Side-chain edits in a nanobody designed against a tetratricopeptide repeat protein

The target was a tetratricopeptide repeat protein from Chloroflexota, with the sequence: MNNQQDMDAKIGQAWKAHYDGDDASAVEMFLQLVEEDPNNIDALWGLGLSYRDLDDLENAVQAFQRVKELVTRLLETEAGELGRYFMLNRMVDQQLQQIGDFLG

The starting nanobody, numbered sequentially along its chain rather than by an antibody scheme, was: DVQLVESGGGLVQPGGSLRLSCAASESISSFFGMAWYRQGPGEQRELVAVIFSRDNTDYADSVKGRFTISRDNAKNMVYLLMSNLRPEDTAVYYCNRLFGNPWGQGTQVTVSS

All structures and binding effects described here were predicted by computation, and none was measured.

The first candidate carried N56S in the binder's CDR2, where Asn56 had no consistent contact with the target. It ranked lower than the starting design. The variant could not be placed reliably on the target, and the contacts did not explain why this asparagine should matter.

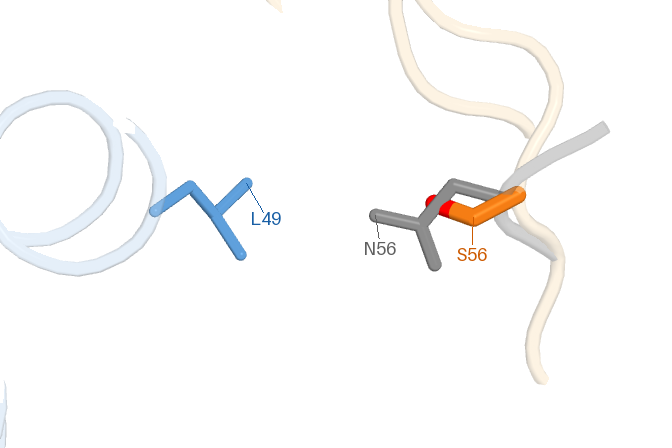
N56S near target Leu49, with the variant overlaid on the earlier pose and the old side chain in gray, the new one in orange and the target in blue. Each close-up shows one of several predicted models, with close polar atoms joined by dashes; some don't hold up in repeat predictions, and the text doesn't count them.

S53R put an arginine in place of the binder's Ser53, a CDR2 residue that rested against target Tyr19. The predicted effect was negative, and no dependable binding geometry emerged. A long, charged side chain may have been hard to accommodate so close to the tyrosine ring.

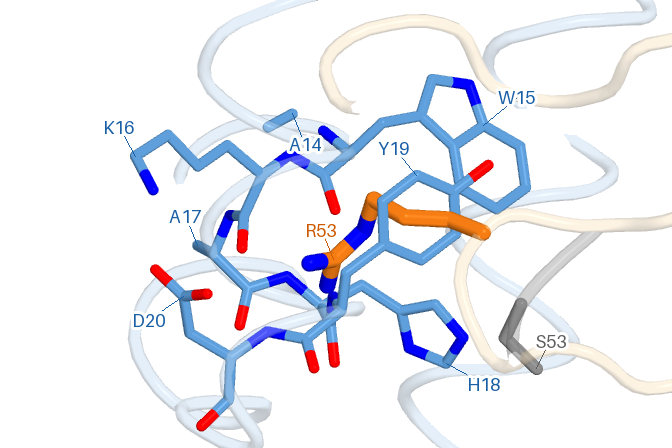
S53R overlaid on the earlier pose, with the target stretch from Ala14 to Asp20.

With S53M, the same serine beside target Tyr19 became a methionine, which is flexible and uncharged. The candidate scored below the starting design, and its placement was uncertain. Since a neutral residue had also fared poorly, size seemed a likelier difficulty than charge alone.

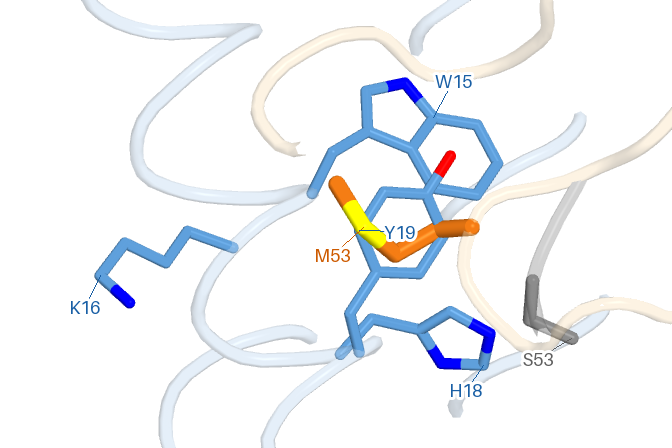
S53M overlaid on the earlier pose, with target Trp15, Lys16, His18 and Tyr19.

S53T kept the hydroxyl of the serine that touched target Tyr19 and added a methyl group. The edit was disfavored by the calculation, which gave no trustworthy set of new contacts. Branching at the beta carbon restricts the backbone and adds bulk close to it, and either could have disturbed this part of the loop.

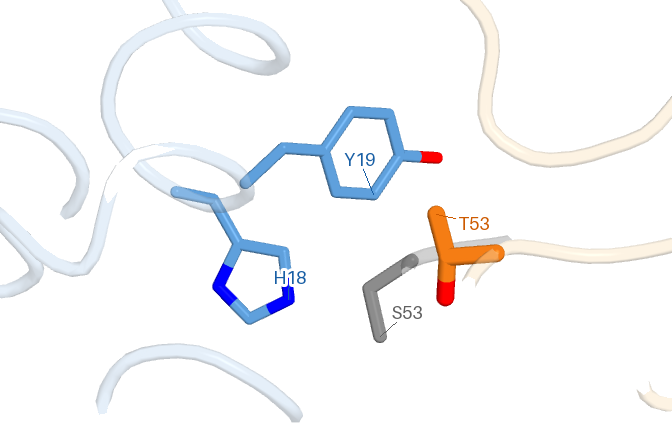
S53T beside target His18 and Tyr19.

In CDR1, F32L replaced the binder's Phe32, which lay against target Trp15 and made a backbone hydrogen bond to target Tyr19. The edit was predicted to destabilize the complex. No reliable arrangement was obtained, so it remained a conjecture that the shorter, forked leucine fitted the surface around Trp15 less well than the flat ring.

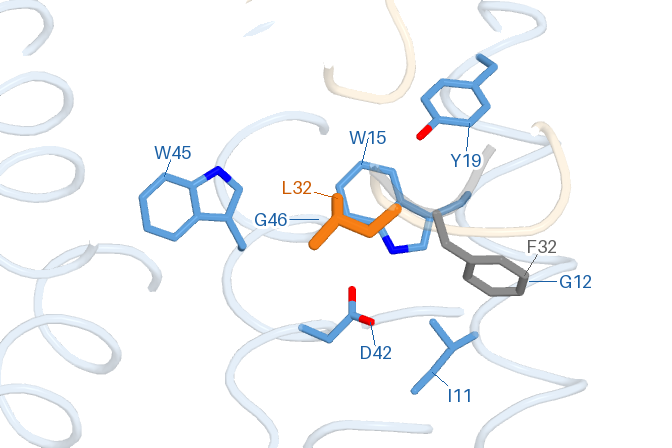
F32L overlaid on the earlier pose, with target residues including Trp15, Tyr19, Asp42 and Trp45.

S53I exchanged the serine next to target Tyr19 for a branched, hydrophobic isoleucine. This candidate ranked lower, and the starting sequence remained the working design. Its contacts could not be assigned with confidence, but the result agreed with the idea that added bulk at this position was costly whatever its polarity.

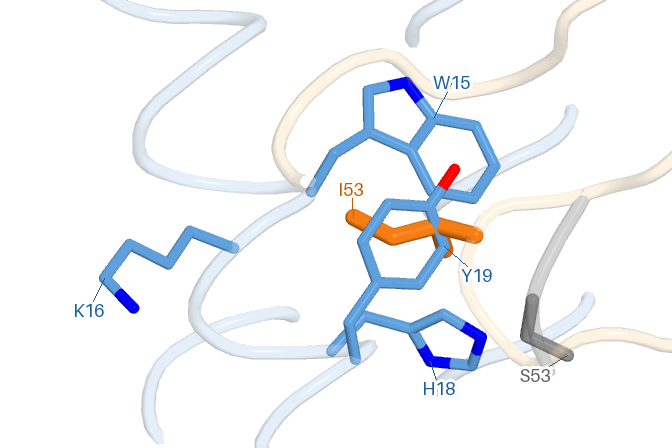
S53I overlaid on the earlier pose, with target Trp15, Lys16, His18 and Tyr19.

S53G removed the side chain with which Ser53 met target Tyr19. The candidate scored far above the starting sequence and became the working design. Gly53 formed a backbone hydrogen bond to Tyr19, and the surrounding interface rearranged. The binder's Phe31 gained contact with target Lys16, and its Phe52 with target Trp15. The binder's Phe32 gave up both Trp15 and its hydrogen bond to Tyr19, touching target Asp8 instead. Glycine takes up little room and permits backbone angles that other residues resist, which probably let the main chain approach the tyrosine more favorably.

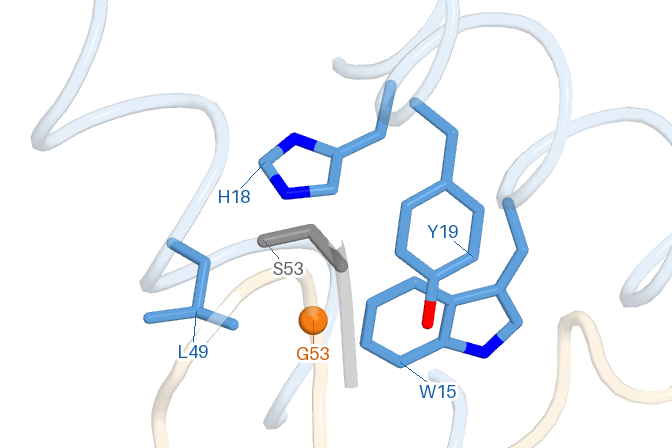
S53G with target Trp15, His18, Tyr19 and Leu49.

On this background, F52I altered the neighboring CDR2 residue, whose ring now touched target Trp15, Asp42, Trp45 and Leu88. The predicted effect was positive, and the edit was carried forward. Ile52 sat against target Trp45 and Met91, a nonpolar pair well suited to an aliphatic side chain. CDR1 changed partners as well: Ser29 formed a main-chain hydrogen bond with target Lys16, Ser30 met target Gly12, and Phe32 returned from target Asp8 to Trp15, while Phe31 ceased to pack against target Lys16 and Tyr19. The smaller isoleucine seemed to have freed a surface that CDR1 could then occupy.

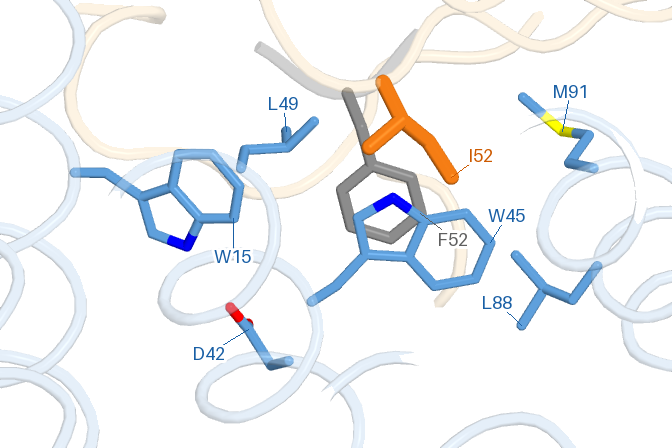
F52I with target Trp15, Asp42, Trp45, Leu49, Leu88 and Met91.

F32M was then made in CDR1, where Phe32 had come to lie among target Trp15, Asp42, Trp45 and Leu88, the residues formerly touched by the binder's Phe52. The calculation favored the edit, and it joined S53G and F52I in the working design. Met32 kept the contacts with Trp15, Asp42 and Trp45, lost the one with Leu88, and made a backbone hydrogen bond to target Tyr19. Methionine is unbranched and its sulfur packs well against aromatic rings, so it may have fitted the two tryptophans while leaving the backbone free to reach Tyr19. Leucine lacks that flexibility, although it had been tried on a different background.

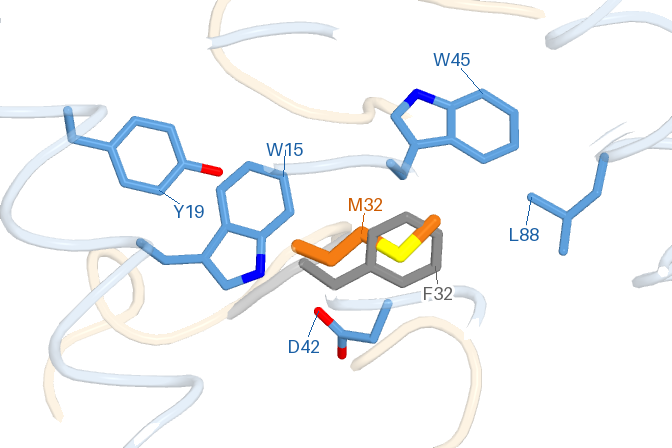
F32M among target Trp15, Tyr19, Asp42, Trp45 and Leu88.

I52F restored the original phenylalanine where the binder's Ile52 contacted target Trp45 and Met91. The candidate ranked far lower than the working design. Phe52 touched the same two residues, while elsewhere the binder's Arg54 gained a salt bridge to target Asp23 and its Ser30 lost contact with target Gly12. These changes hardly accounted for so large a drop. The ring may have shifted the loops on the target, and in any case both directions of the exchange pointed to isoleucine.

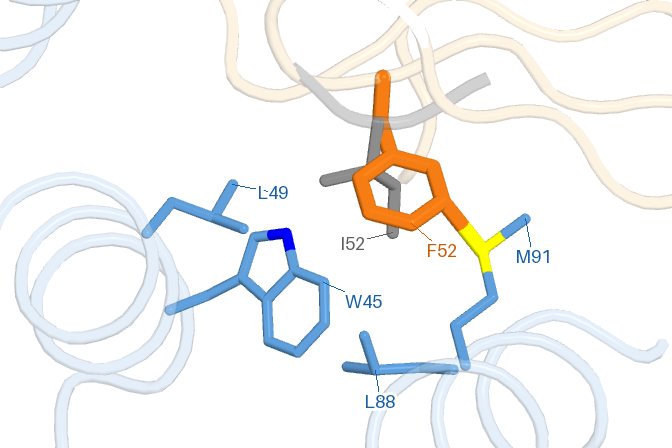
I52F with target Trp45, Leu49, Leu88 and Met91.

G53Y introduced a tyrosine at the binder's Gly53, which by this stage only grazed target Trp15, Tyr19 and Leu49. The edit was predicted to destabilize the complex. Tyr53 itself found partners, lying against target His18, Tyr19 and Leu49 with a backbone hydrogen bond to Tyr19. The binder's Ser29, Leu47 and Leu98 also gained contacts with target Tyr19, Gly83 and Arg84, respectively. However, CDR1 lost the backbone hydrogen bonds from Ser29 to target Lys16 and from Phe31 and Met32 to Tyr19. The large ring apparently found room at the expense of the neighboring loop, and the added packing did not compensate.

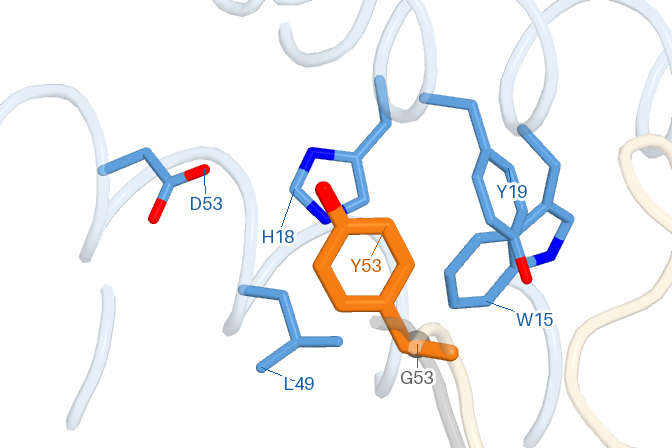
G53Y with target Trp15, His18, Tyr19, Leu49 and Asp53.

S30P placed a proline in CDR1, where Ser30 rested on target Gly12. The candidate scored below the working design. Pro30 still touched Gly12, but the backbone hydrogen bonds from the binder's Ser29 to target Lys16 and from its Met32 to target Tyr19 disappeared. Proline locks a backbone angle and has no amide hydrogen, so it probably bent the loop away from the shape those bonds required.

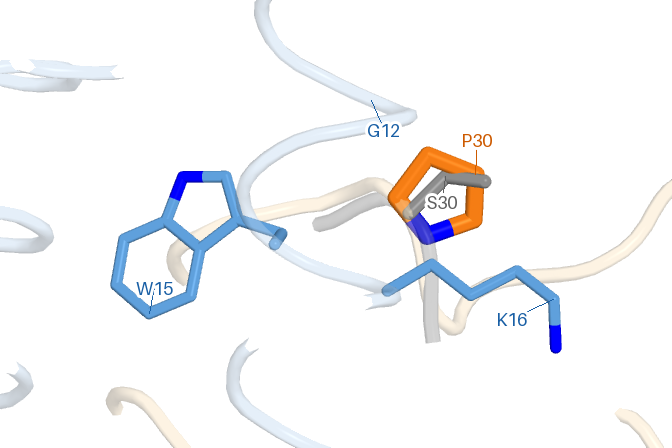
S30P with target Gly12, Trp15 and Lys16.

D58N removed the charge of Asp58 in CDR2, which lay against target Met87 and Met91 and formed a salt bridge with target Arg90. The predicted effect was about neutral, and aspartate was retained. Asn58 kept both methionine contacts and made a hydrogen bond to target Gln94 in place of the salt bridge. The two side chains have nearly the same shape, and one polar interaction seemed to substitute for the other.

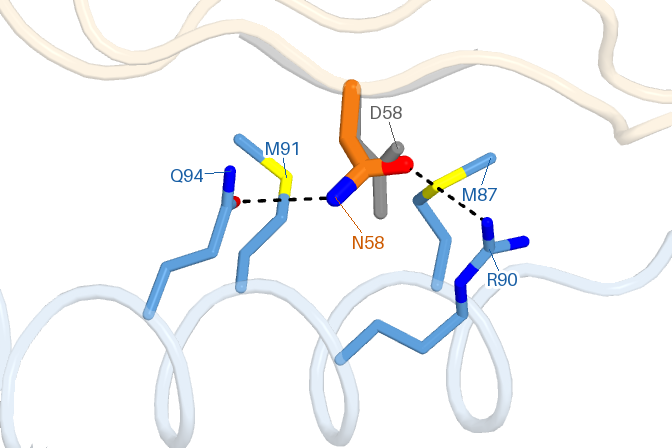
D58N with target Met87, Arg90, Met91 and Gln94.

In S30Y, the small CDR1 serine that touched target Gly12 gave way to a large aromatic residue. The candidate ranked about level with the working design and was not adopted. Tyr30 touched Gly12 and also reached target Lys16. Together with the proline result, this suggested that position 30 had room for bulk and depended more on the conformation of its backbone.

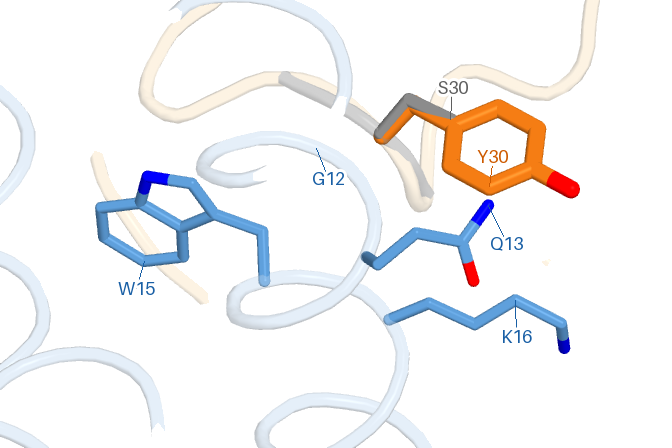
S30Y with target Gly12, Gln13, Trp15 and Lys16.

F31I changed the binder's Phe31, which engaged the target through a backbone hydrogen bond to Tyr19. The calculation had no clear preference, so phenylalanine stayed. Ile31 made the same bond, as might be expected of an interaction that did not use the side chain. Farther away, the binder's Tyr37 lost its hydrogen bond to target Arg84, its Leu47 no longer packed against that arginine, and its Leu98 left target Leu88, all without evident net cost.

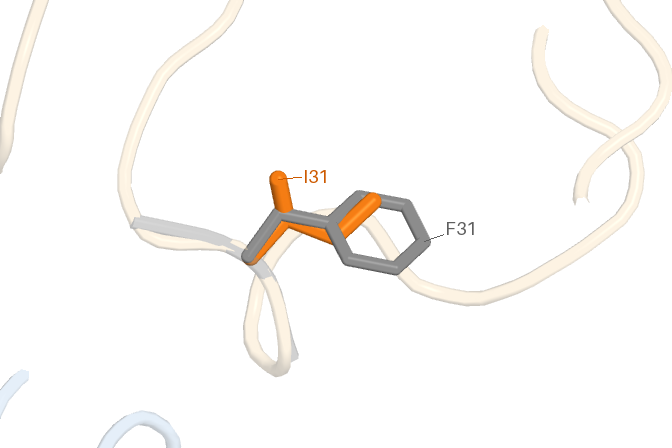
F31I, with no target residue close enough to be drawn.

S27N lengthened Ser27, a CDR1 residue in only glancing contact with target Lys16. The candidate scored about the same as the working design, which was kept. Asn27 brushed Lys16 just as lightly, and the position was probably too peripheral for an exchange of small polar residues to matter.

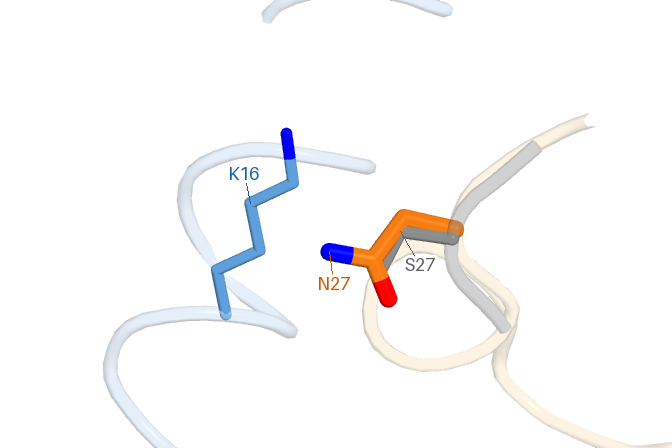
S27N near target Lys16.

M32D put a carboxylate where the binder's Met32 lay against target Trp15, Asp42 and Trp45 and bonded through its backbone to target Tyr19. The predicted effect was strongly negative. Asp32 retained the backbone bond and the contacts with Trp15 and Asp42, but it lost Trp45 and brought its negative charge close to that of Asp42. Repulsion between the acids, together with the cost of drawing a charged group out of water into a largely aromatic site, was the likely cause.

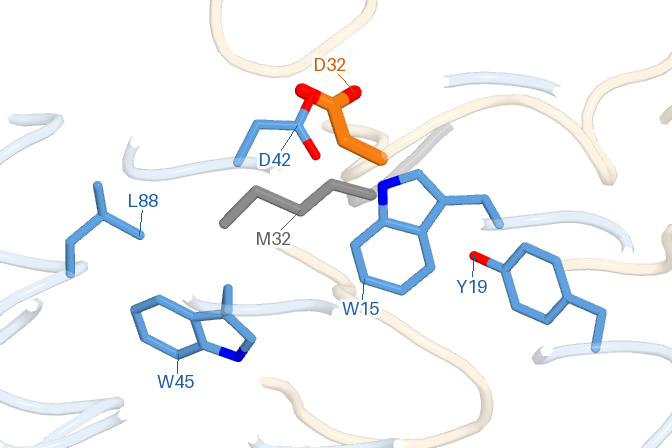
M32D among target Trp15, Tyr19, Asp42, Trp45 and Leu88.

In CDR3, L98F enlarged Leu98, which touched target Leu88 and made a backbone hydrogen bond to target Arg84. The ranking was essentially unchanged, and leucine was retained. Phe98 preserved both interactions and also packed against Arg84. At the same time, the binder's Tyr37 lost its hydrogen bond to Arg84, and its Phe99 lost contact with target Arg84 and Tyr85. The new ring appeared to compete with its neighbors for the same surface, so that gains and losses balanced.

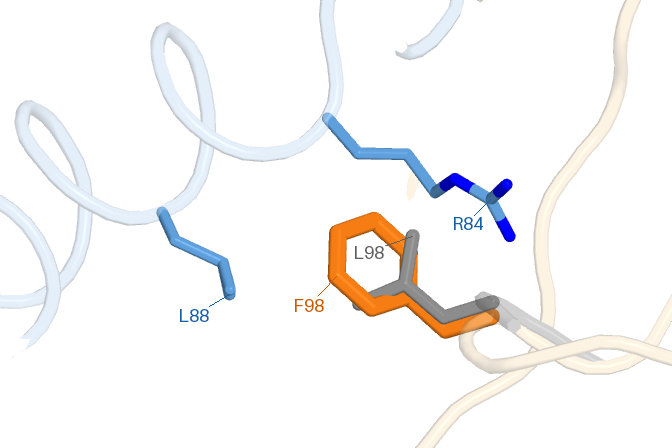
L98F with target Arg84 and Leu88.

I28R replaced the hydrophobic Ile28 of CDR1, which only skimmed target Tyr19, with an arginine. The calculation disfavored the edit. Arg28 found no lasting partner on the target, and hydrogen bonds were lost between the binder's Ser29, Met32 and Tyr37 and target Lys16, Tyr19 and Arg84, respectively. Isoleucine may have supported the shape of CDR1 from within, which would explain how a residue with so little direct contact could matter.

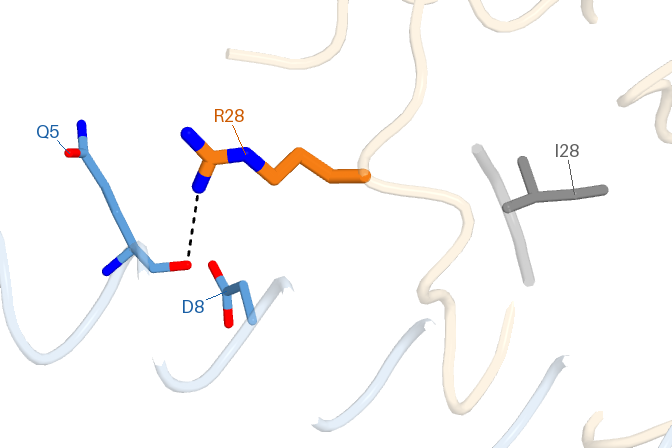
I28R, with the old binder overlaid on the new pose and target Gln5 and Asp8 drawn.

The best design overall combined F32M, F52I and S53G. It ranked far higher than the starting nanobody, and its interface was predicted with confidence. Its sequence was: DVQLVESGGGLVQPGGSLRLSCAASESISSFMGMAWYRQGPGEQRELVAVIIGRDNTDYADSVKGRFTISRDNAKNMVYLLMSNLRPEDTAVYYCNRLFGNPWGQGTQVTVSS

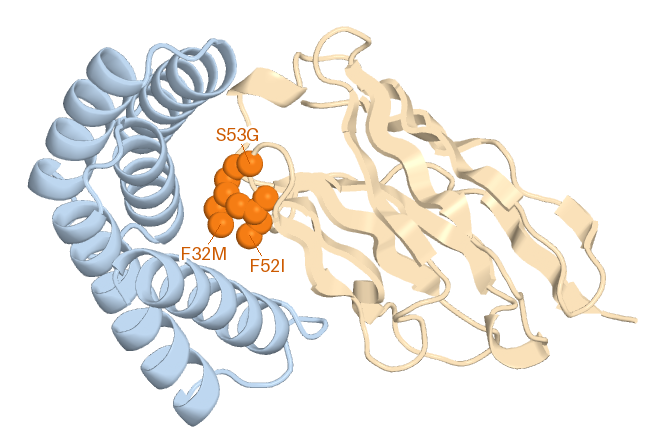
The whole final complex, with the target in pale blue, the binder in pale orange and the side chains that differ from the start as orange spheres.

Against this target, the predictions favored a binder that covered Trp15, Trp45 and Met91 with moderately sized hydrophobic side chains and brought its own backbone up to target Tyr19 and Lys16. That meant a flexible methionine at binder position 32, a compact isoleucine at 52 and glycine at 53, with CDR1 shaped so that positions 29, 31 and 32 could form main-chain hydrogen bonds. Binder positions 27, 31, 58 and 98 tolerated the alternatives tried, as did position 30 with tyrosine, but none of these brought a predicted gain.

The rest of the modelled interface relied mostly on residues that were never varied, so their preferences remained untested. The binder's Arg54 paired with target Asp53 and bonded to the backbone of target His18, and its Arg71 bonded to target Tyr19. The binder's hydrophobic Leu47, Val50, Leu98 and Phe99 covered the target helix from Arg84 to Met91, its Tyr37 and Trp103 met target Leu82, and its acidic Asp58 and Asp61 paired with target Arg90. The predictions disfavored larger residues at binder position 53, phenylalanine at 52, aspartate at 32, proline at 30 and arginine at 28, as well as leucine at 32 and serine at 56 on the starting background. Above all, they favored side chains that left room for both CDR1 and CDR2 over bulkier ones that added contacts in one loop while disturbing the other.